Nanobody design against the sulfur carrier protein ThiS

The nanobody covers a patch of the sulfur carrier protein ThiS made of beta strands, nearby loops and the start of the C-terminal tail. Alanine, valine and leucine side chains make much of this surface nonpolar, two glutamates lie to one side, and exposed backbone offers hydrogen bonds. All structures and effects on binding described here are computed predictions, not laboratory measurements.

Target sequence: MTITVLVNGERRALEDPVELGALVARFTSAPSGVAAALNETVVPRSRWAATRLAEGDRVEILTAVQGG

Starting nanobody: QVQLQESGGGLVQAGESLRLSCAASGGIDSLKLMGWFRQAPGKEREFVASIHLRLGFTYAMDFVKGRFTISRDNSKNTLYLQMNSLKPEDTAVYYCAAGNGNSLQLPEEEVDYWGQGTQVTVSS

Predicted complex (target, then binder):
Amino acid sequence: MTITVLVNGERRALEDPVELGALVARFTSAPSGVAAALNETVVPRSRWAATRLAEGDRVEILTAVQGG
Amino acid sequence: QVQLQESGGGLVQAGESLRLSCAASGGIDSLKLMGWFRQAPGKEREFVASIHLRLGFTYAMDFVKGRFTISRDNSKNTLYLQMNSLKPEDTAVYYCAAGNGNSLQLPEEEVDYWGQGTQVTVSS
Repeated sequence: MTITVLVNGERRALEDPVELGALVARFTSAPSGVAAALNETVVPRSRWAATRLAEGDRVEILTAVQGG
Repeated sequence: QVQLQESGGGLVQAGESLRLSCAASGGIDSLKLMGWFRQAPGKEREFVASIHLRLGFTYAMDFVKGRFTISRDNSKNTLYLQMNSLKPEDTAVYYCAAGNGNSLQLPEEEVDYWGQGTQVTVSS
């Protein structure tokens, strides 16, 4: 069963179930400097593995984010 | 259709501060990033700093980190660059830039819109 989400504004079909962490790993291998937001709310990295995606979700994945 | 207009440039002494503004109009709601580039005489244009328009994340290059602060006024569609502790090597034309990329270290080739530039001159 697949769901469709928007990733950085583009439609992606994903095999349900899928967590945000798995999606981010497909997008980038960078070990740091990555931020993710779900439906315009930032999701902390510690919550990525526990954040399940659903049909129609909007995901933003940013790189070169300065963490301090 | 997006138009970017910089202001706030001028001549200042080393150690002084200056704030640049970039007024954006014409459908900026579809853009993800705004930032600043600069070009010193005889040099290639270089990235300075950027901000994500919706999420507020920022990036600044090491050569200005701690001295320059990028910010935005959402109510006025205006981008700012606060430049403190200015040095003669900061002398350049400063360009406002906007685009739709997903890296905050904004590559020049991913810039969709440029301003015309504002001159900043820092004398010793």

Numbering runs sequentially along each chain, not by an antibody scheme. Each candidate is made from and compared with the working design, the best so far, which is initially the starting nanobody.

The first candidate combines L55P, F57S and Y59F in CDR2 with L104H in CDR3. Binder Leu55 rests on target Ala37, Phe57 on Ala35, Val42, Leu62 and Val65, and Tyr59 on Ala64 and Gln66. Binder Leu104 touches target Ala64 and Val65 and shares a backbone hydrogen bond with Thr63. The predicted effect on binding is a large reduction. No reliable pose emerges. Losing nonpolar cover and constraining CDR2 with proline are both plausible costs, but they cannot be separated.

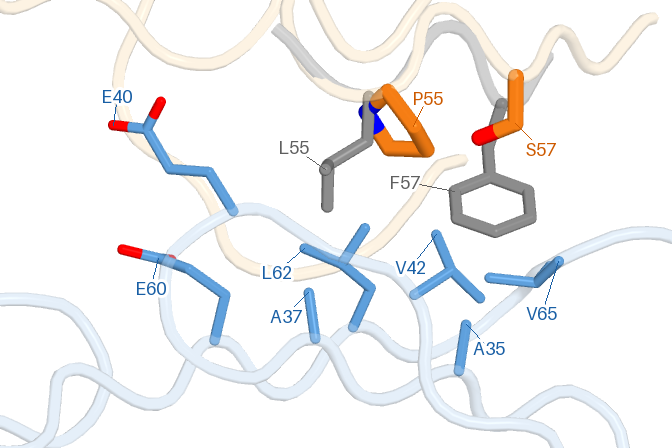
F57S and L55P are overlaid on the earlier pose near target Ala35, Ala37, Val42 and Leu62, with old side chains gray, new ones orange and target residues blue. Throughout, dashed lines are the polar contacts of just the one model drawn; only those that persist from model to model count as bonds in the text.

N102K and L104V alter the CDR3 residues that pair with the backbone of target Thr63. Binder Asn102 also touches target Asn8, while Leu104 lies against Ala64 and Val65. The pair yields a binder predicted to grip much less firmly than the working design. Its placement is uncertain, though the shorter, beta-branched valine may fit where leucine sits only poorly.

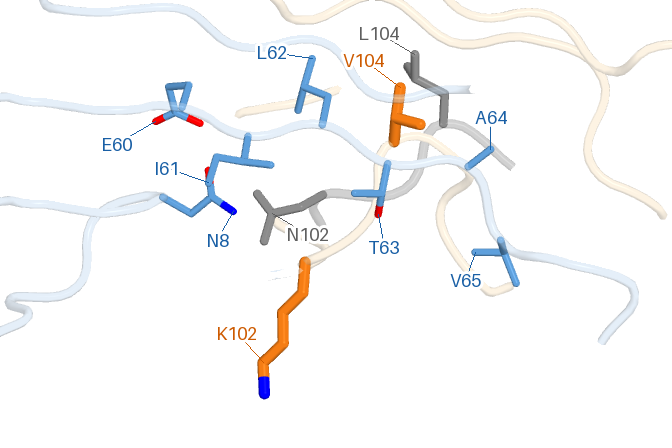
L104V and N102K appear with target Asn8, Thr63, Ala64 and Val65.

Next come L55N, T58N, N102D and S103I. Binder Leu55 contacts target Ala37, and Asn102 contacts Asn8 and Thr63; binder Thr58 only grazes target Gln66, as Ser103 does Thr63 and Ala64. Modelling suggests a large loss of affinity. The new contacts are unresolved, but an aspartate near target Glu60 could bring like charges together.

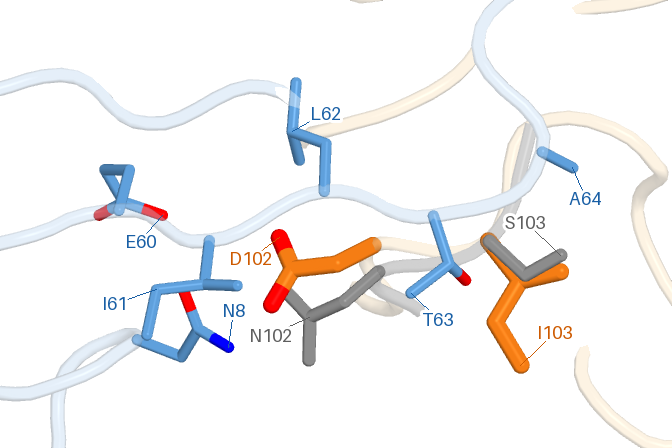
N102D and S103I are overlaid on the earlier pose beside target Asn8, Glu60, Thr63 and Ala64.

K32N and L55V replace a CDR1 lysine, which forms a salt bridge with target Glu60 and a hydrogen bond to the Asn8 backbone, and the leucine over target Ala37. What this does to predicted binding is reduce it sharply. The complex cannot be placed with confidence. Asparagine lacks lysine's charge and reach, so the lost salt bridge is one possible cause.

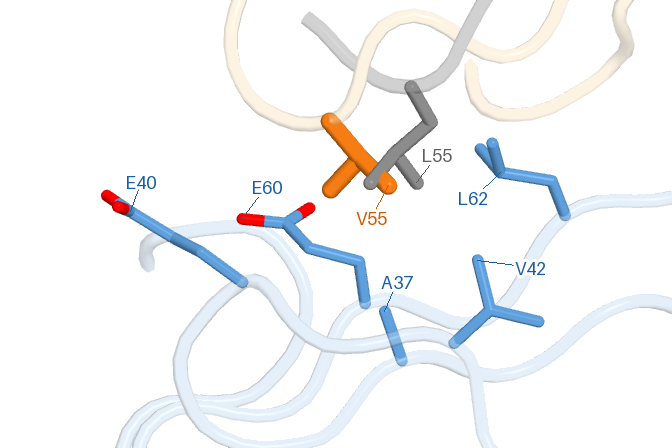
L55V is shown among target Ala37, Glu40 and Val42.

N102I and S103E change the binder asparagine at target Asn8 and Thr63, and the serine that brushes Thr63 and Ala64. The resulting binder is expected to hold the target less firmly. It has no dependable pose to explain why, although added negative charge may be unwelcome on a site that already carries glutamates.

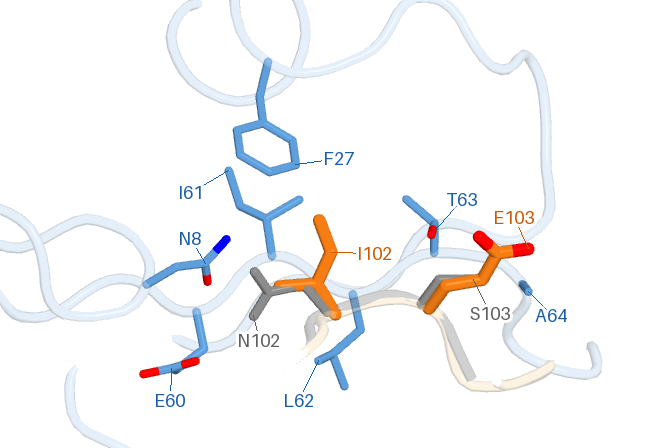
N102I and S103E are drawn with target Asn8, Glu60, Leu62 and Thr63.

N102E with L104V again changes both backbone partners of target Thr63, which also touch target Asn8, Ala64 and Val65. In the model, the binder loses much of its affinity and finds no clear position. L104V has now fared badly alongside either charge at binder position 102, which casts suspicion on the valine without isolating it.

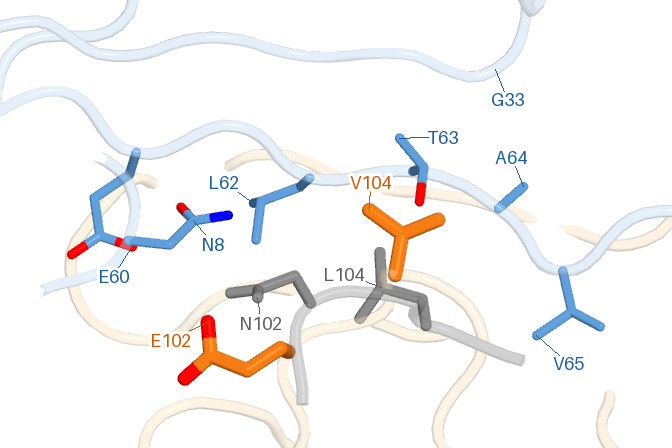
L104V and N102E appear near target Asn8, Glu60, Thr63 and Ala64.

N102Y and S103I put larger side chains in CDR3, where the asparagine meets target Asn8 and Thr63 and the serine hardly reaches the surface. The predicted effect is improved binding, and this becomes the working design. Binder Tyr102 keeps the backbone bond to target Thr63 and spreads over Asn8, Glu60 and Leu62, while binder Ile103 covers target Val65 and Gln66. The extra buried surface probably helps, though neither change is tested alone.

Other contacts shift too. Binder Gln105 gains a backbone hydrogen bond with target Ala64 and contact with Val65, and binder Leu55 reaches target Val42. Target Val65 loses its contact with binder Phe57, and target Gln66 loses those with binder Tyr59 and Ala60.

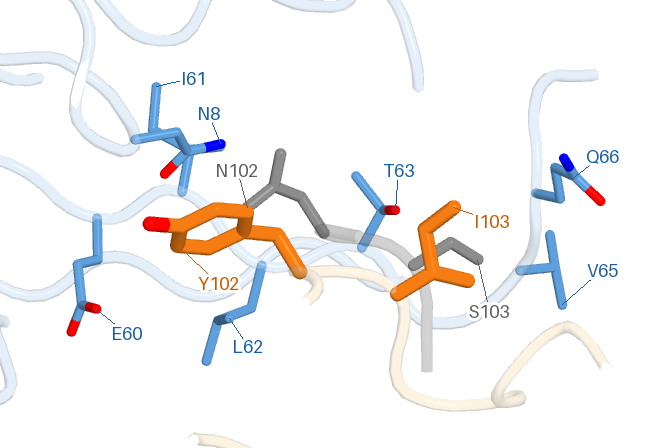
N102Y and S103I are shown with target Asn8, Glu60, Leu62, Val65 and Gln66.

Y102W and P107F enlarge the new tyrosine, which covers target Asn8, Glu60 and Leu62, and a CDR3 proline resting on target Gln66. They yield a binder with a far weaker predicted grip. No trustworthy pose results; tryptophan may be too bulky, or the loop may need proline's rigidity.

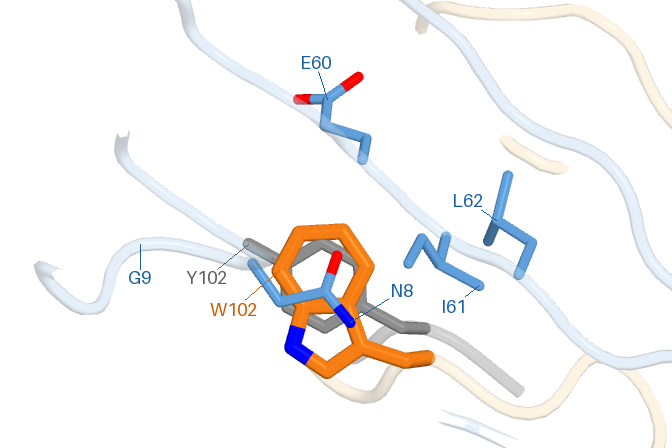
Y102W is drawn beside target Asn8, Gly9, Glu60 and Leu62.

L55M and Q105V replace the leucine now against target Ala37, Glu40 and Val42, and the glutamine at target Ala64 and Val65. Modelling suggests that the binder loses affinity. Its Met55 keeps target Ala37 and Val42 but trades Glu40 for Glu60. Its Val105 retains the backbone bond to target Ala64 and touches both Ala64 and Val65. These similar contacts do not explain the loss.

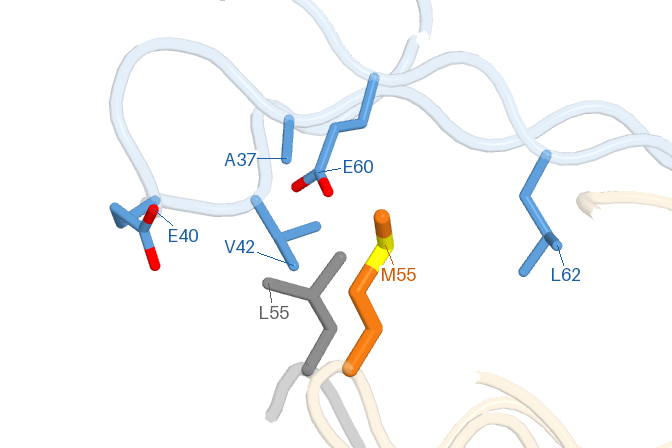
L55M appears among target Ala37, Glu40, Val42 and Glu60.

Y102L and P107Y exchange the ring over target Asn8, Glu60 and Leu62 for leucine, and the proline at target Gln66 for a ring. Predicted binding falls steeply, leaving no reliable view of the interface. Leucine may cover too little, but this candidate and the tryptophan one both remove binder Pro107, which could account for both results.

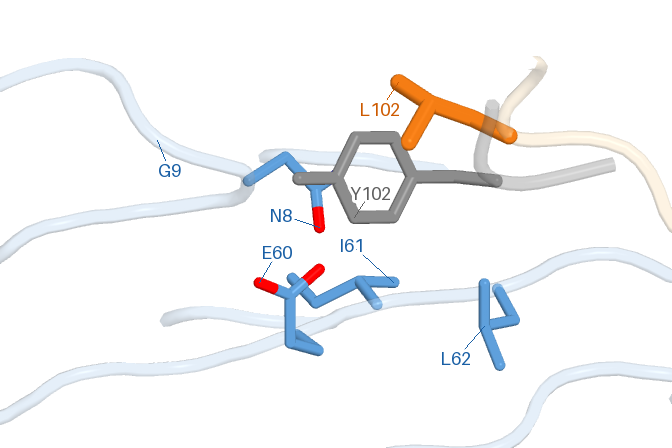
Y102L is shown near target Asn8, Glu60 and Leu62.

Y59L and L104Y swap the side chains of two binder residues touching target Ala64, the second also bonded to the Thr63 backbone. The swap gives a binder expected to grip far less firmly. Its pose is unsettled; tyrosine might crowd the backbone pairing, or leucine might fail to replace the ring in CDR2.

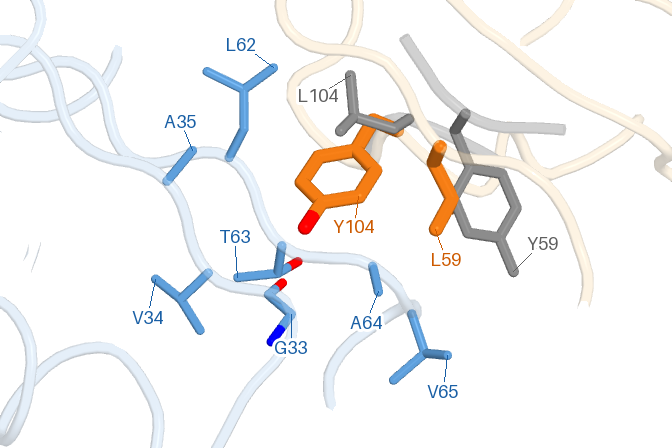
L104Y and Y59L are drawn with target Ala35, Leu62, Thr63 and Ala64.

H52Y and F57V act in CDR2, where the histidine touches target Leu62 and the phenylalanine covers Ala35, Val42 and Leu62. Modelling suggests a gain in affinity, and both changes join the working design. Binder Tyr52 lies on target Glu60 and Leu62 and hydrogen-bonds to Glu60, while Val57 keeps only Leu62. Binder Arg54, already paired with target Glu40, adds a salt bridge to Glu60. Binder Tyr102 leaves target Glu60 and bonds to the Asn8 backbone, and binder Leu104 shifts from target Ala64 to Leu62. Better engagement of Glu60 may outweigh the packing lost with phenylalanine.

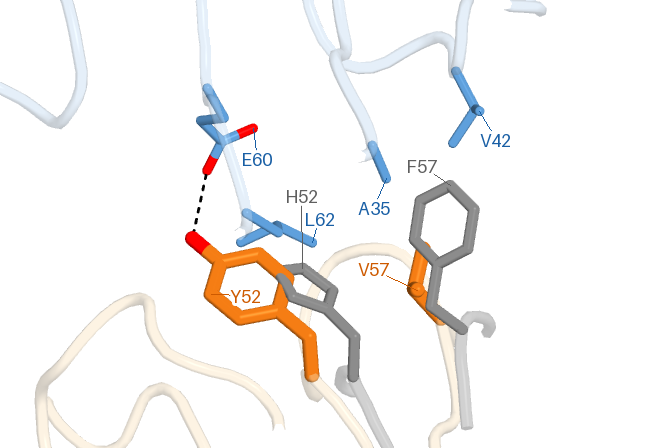
F57V and H52Y appear with target Ala35, Val42, Glu60 and Leu62.

Y52D and Y102F alter the tyrosines that hydrogen-bond to target Glu60 and Asn8, respectively, and share Leu62. Their predicted effect is to reduce binding greatly. No pose is convincing. Aspartate could repel Glu60, and phenylalanine has no hydroxyl to offer Asn8.

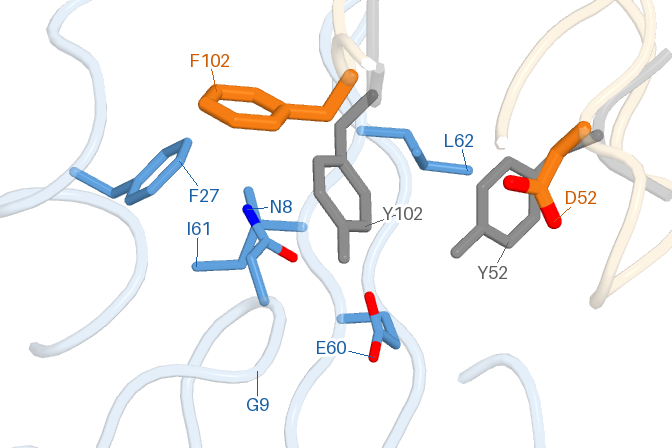
Y102F and Y52D are shown beside target Asn8, Glu60 and Leu62.

L55R and I103D place charges where the leucine meets target Ala37 and Glu40 and the isoleucine meets target Val65 and Gln66. This binder is predicted to hold on much less firmly. Its contacts cannot be assigned, but burying charges against nonpolar side chains likely costs more than any attraction to Glu40 repays.

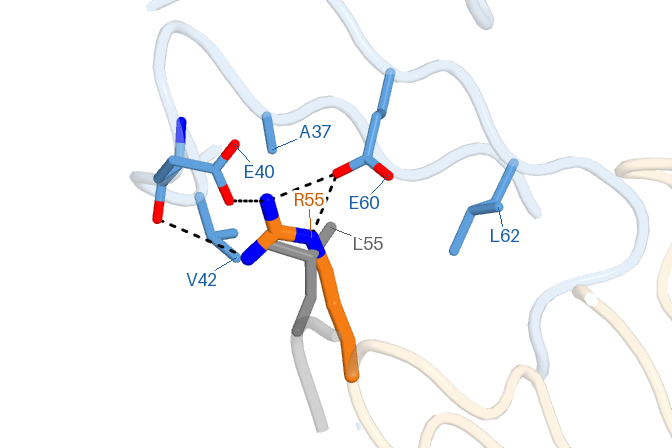
L55R is drawn among target Ala37, Glu40, Val42 and Glu60.

D29S in CDR1 and G101T in CDR3 change residues with no lasting target contact. In the model, the binder retains about the same affinity, and the working design stays as it is. Neither new residue engages the target steadily, which probably explains the indifference.

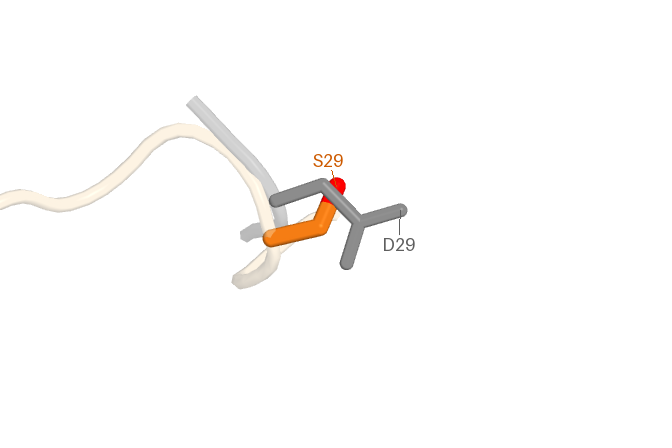
D29S is shown with no target residue close enough to draw.

R54D, V57I, Y59K and Y102N come together. Binder Arg54 bridges target Glu40 and Glu60, Val57 touches Leu62, Tyr59 touches Ala64, and Tyr102 engages Asn8, Leu62 and Thr63. The computed effect on binding is a large drop, with no well-defined complex. Reversing the charge beside two glutamates is a likely contributor, though two aromatic rings also disappear.

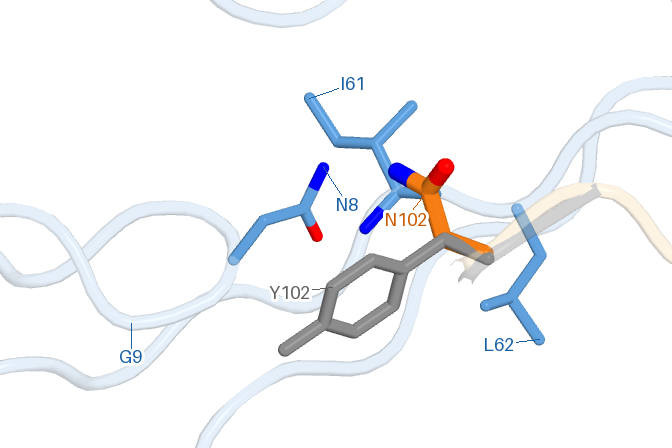
Y102N appears near target Asn8, Gly9, Ile61 and Leu62.

Another candidate carries Y52F, L55V, V57Y and E108P. Binder Tyr52 engages target Glu60 and Leu62, Leu55 touches Ala37 and Glu40, and Val57 touches Leu62; Glu108 in CDR3 has no steady partner. The changes yield a binder predicted to grip more firmly, and all are kept. Binder Phe52 still lies on target Glu60 and Leu62 without the hydrogen bond, Val55 meets Glu40 and Val42, and Tyr57 spans Ala35, Val42 and Leu62. Binder Leu104 regains target Ala64. Restoring a ring over the nonpolar patch plausibly helps, and Pro108, with no steady contact, might stiffen its loop. L55V, earlier part of a large predicted loss with K32N, is evidently tolerated in this setting.

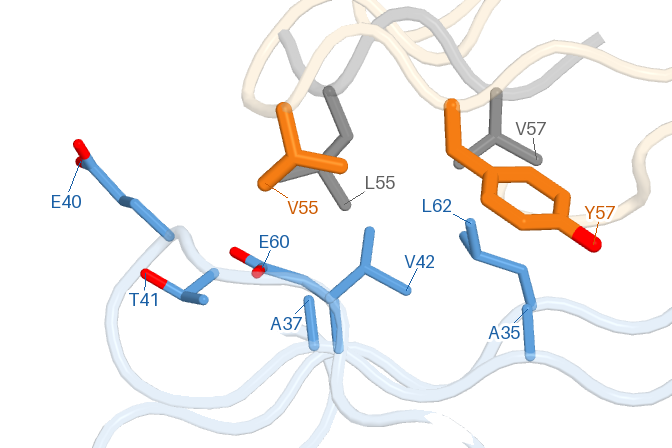
L55V and V57Y are shown with target Ala35, Glu40, Val42 and Leu62.

This is the best design overall, carrying H52F, L55V, F57Y, N102Y, S103I and E108P relative to the start. Its predicted binding is far better than the starting nanobody's, though confidence in the modelled interface is moderate.

Final nanobody: QVQLQESGGGLVQAGESLRLSCAASGGIDSLKLMGWFRQAPGKEREFVASIFLRVGYTYAMDFVKGRFTISRDNSKNTLYLQMNSLKPEDTAVYYCAAGNGYILQLPPEEVDYWGQGTQVTVSS

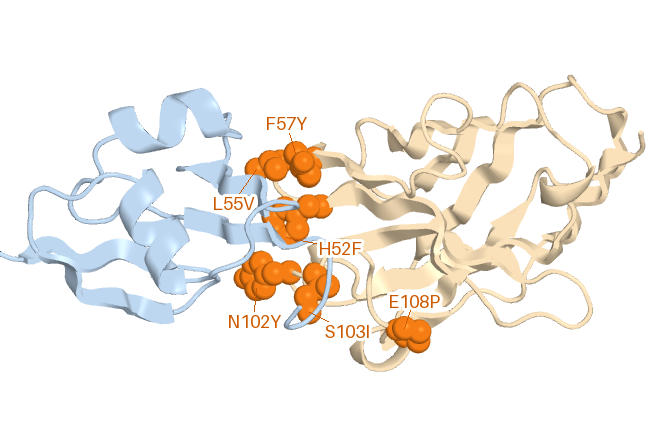
The whole final complex shows the target in pale blue and the binder in pale orange, with side chains that differ from the start as orange spheres.

The predictions favor a binder whose CDR3 pairs with the target's backbone, through binder positions 102 and 104 to Thr63 and position 105 to Ala64. Along that stretch they favor tyrosine at 102 over target Asn8, Glu60 and Leu62, isoleucine at 103 against Val65 and Gln66, and leucine at 104. In CDR2 they favor aromatic rings at 52 and 57 around target Leu62, a compact nonpolar residue at 55, tyrosine at 59 beside target Ala64, and arginine at 54 between target Glu40 and Glu60.

They disfavor candidates with acidic residues at binder positions 52, 54, 102 or 103, polar residues or proline at 55, or replacements for Leu104 and Pro107. Because every candidate carries several changes, these preferences are firmer for the combinations than for any single residue.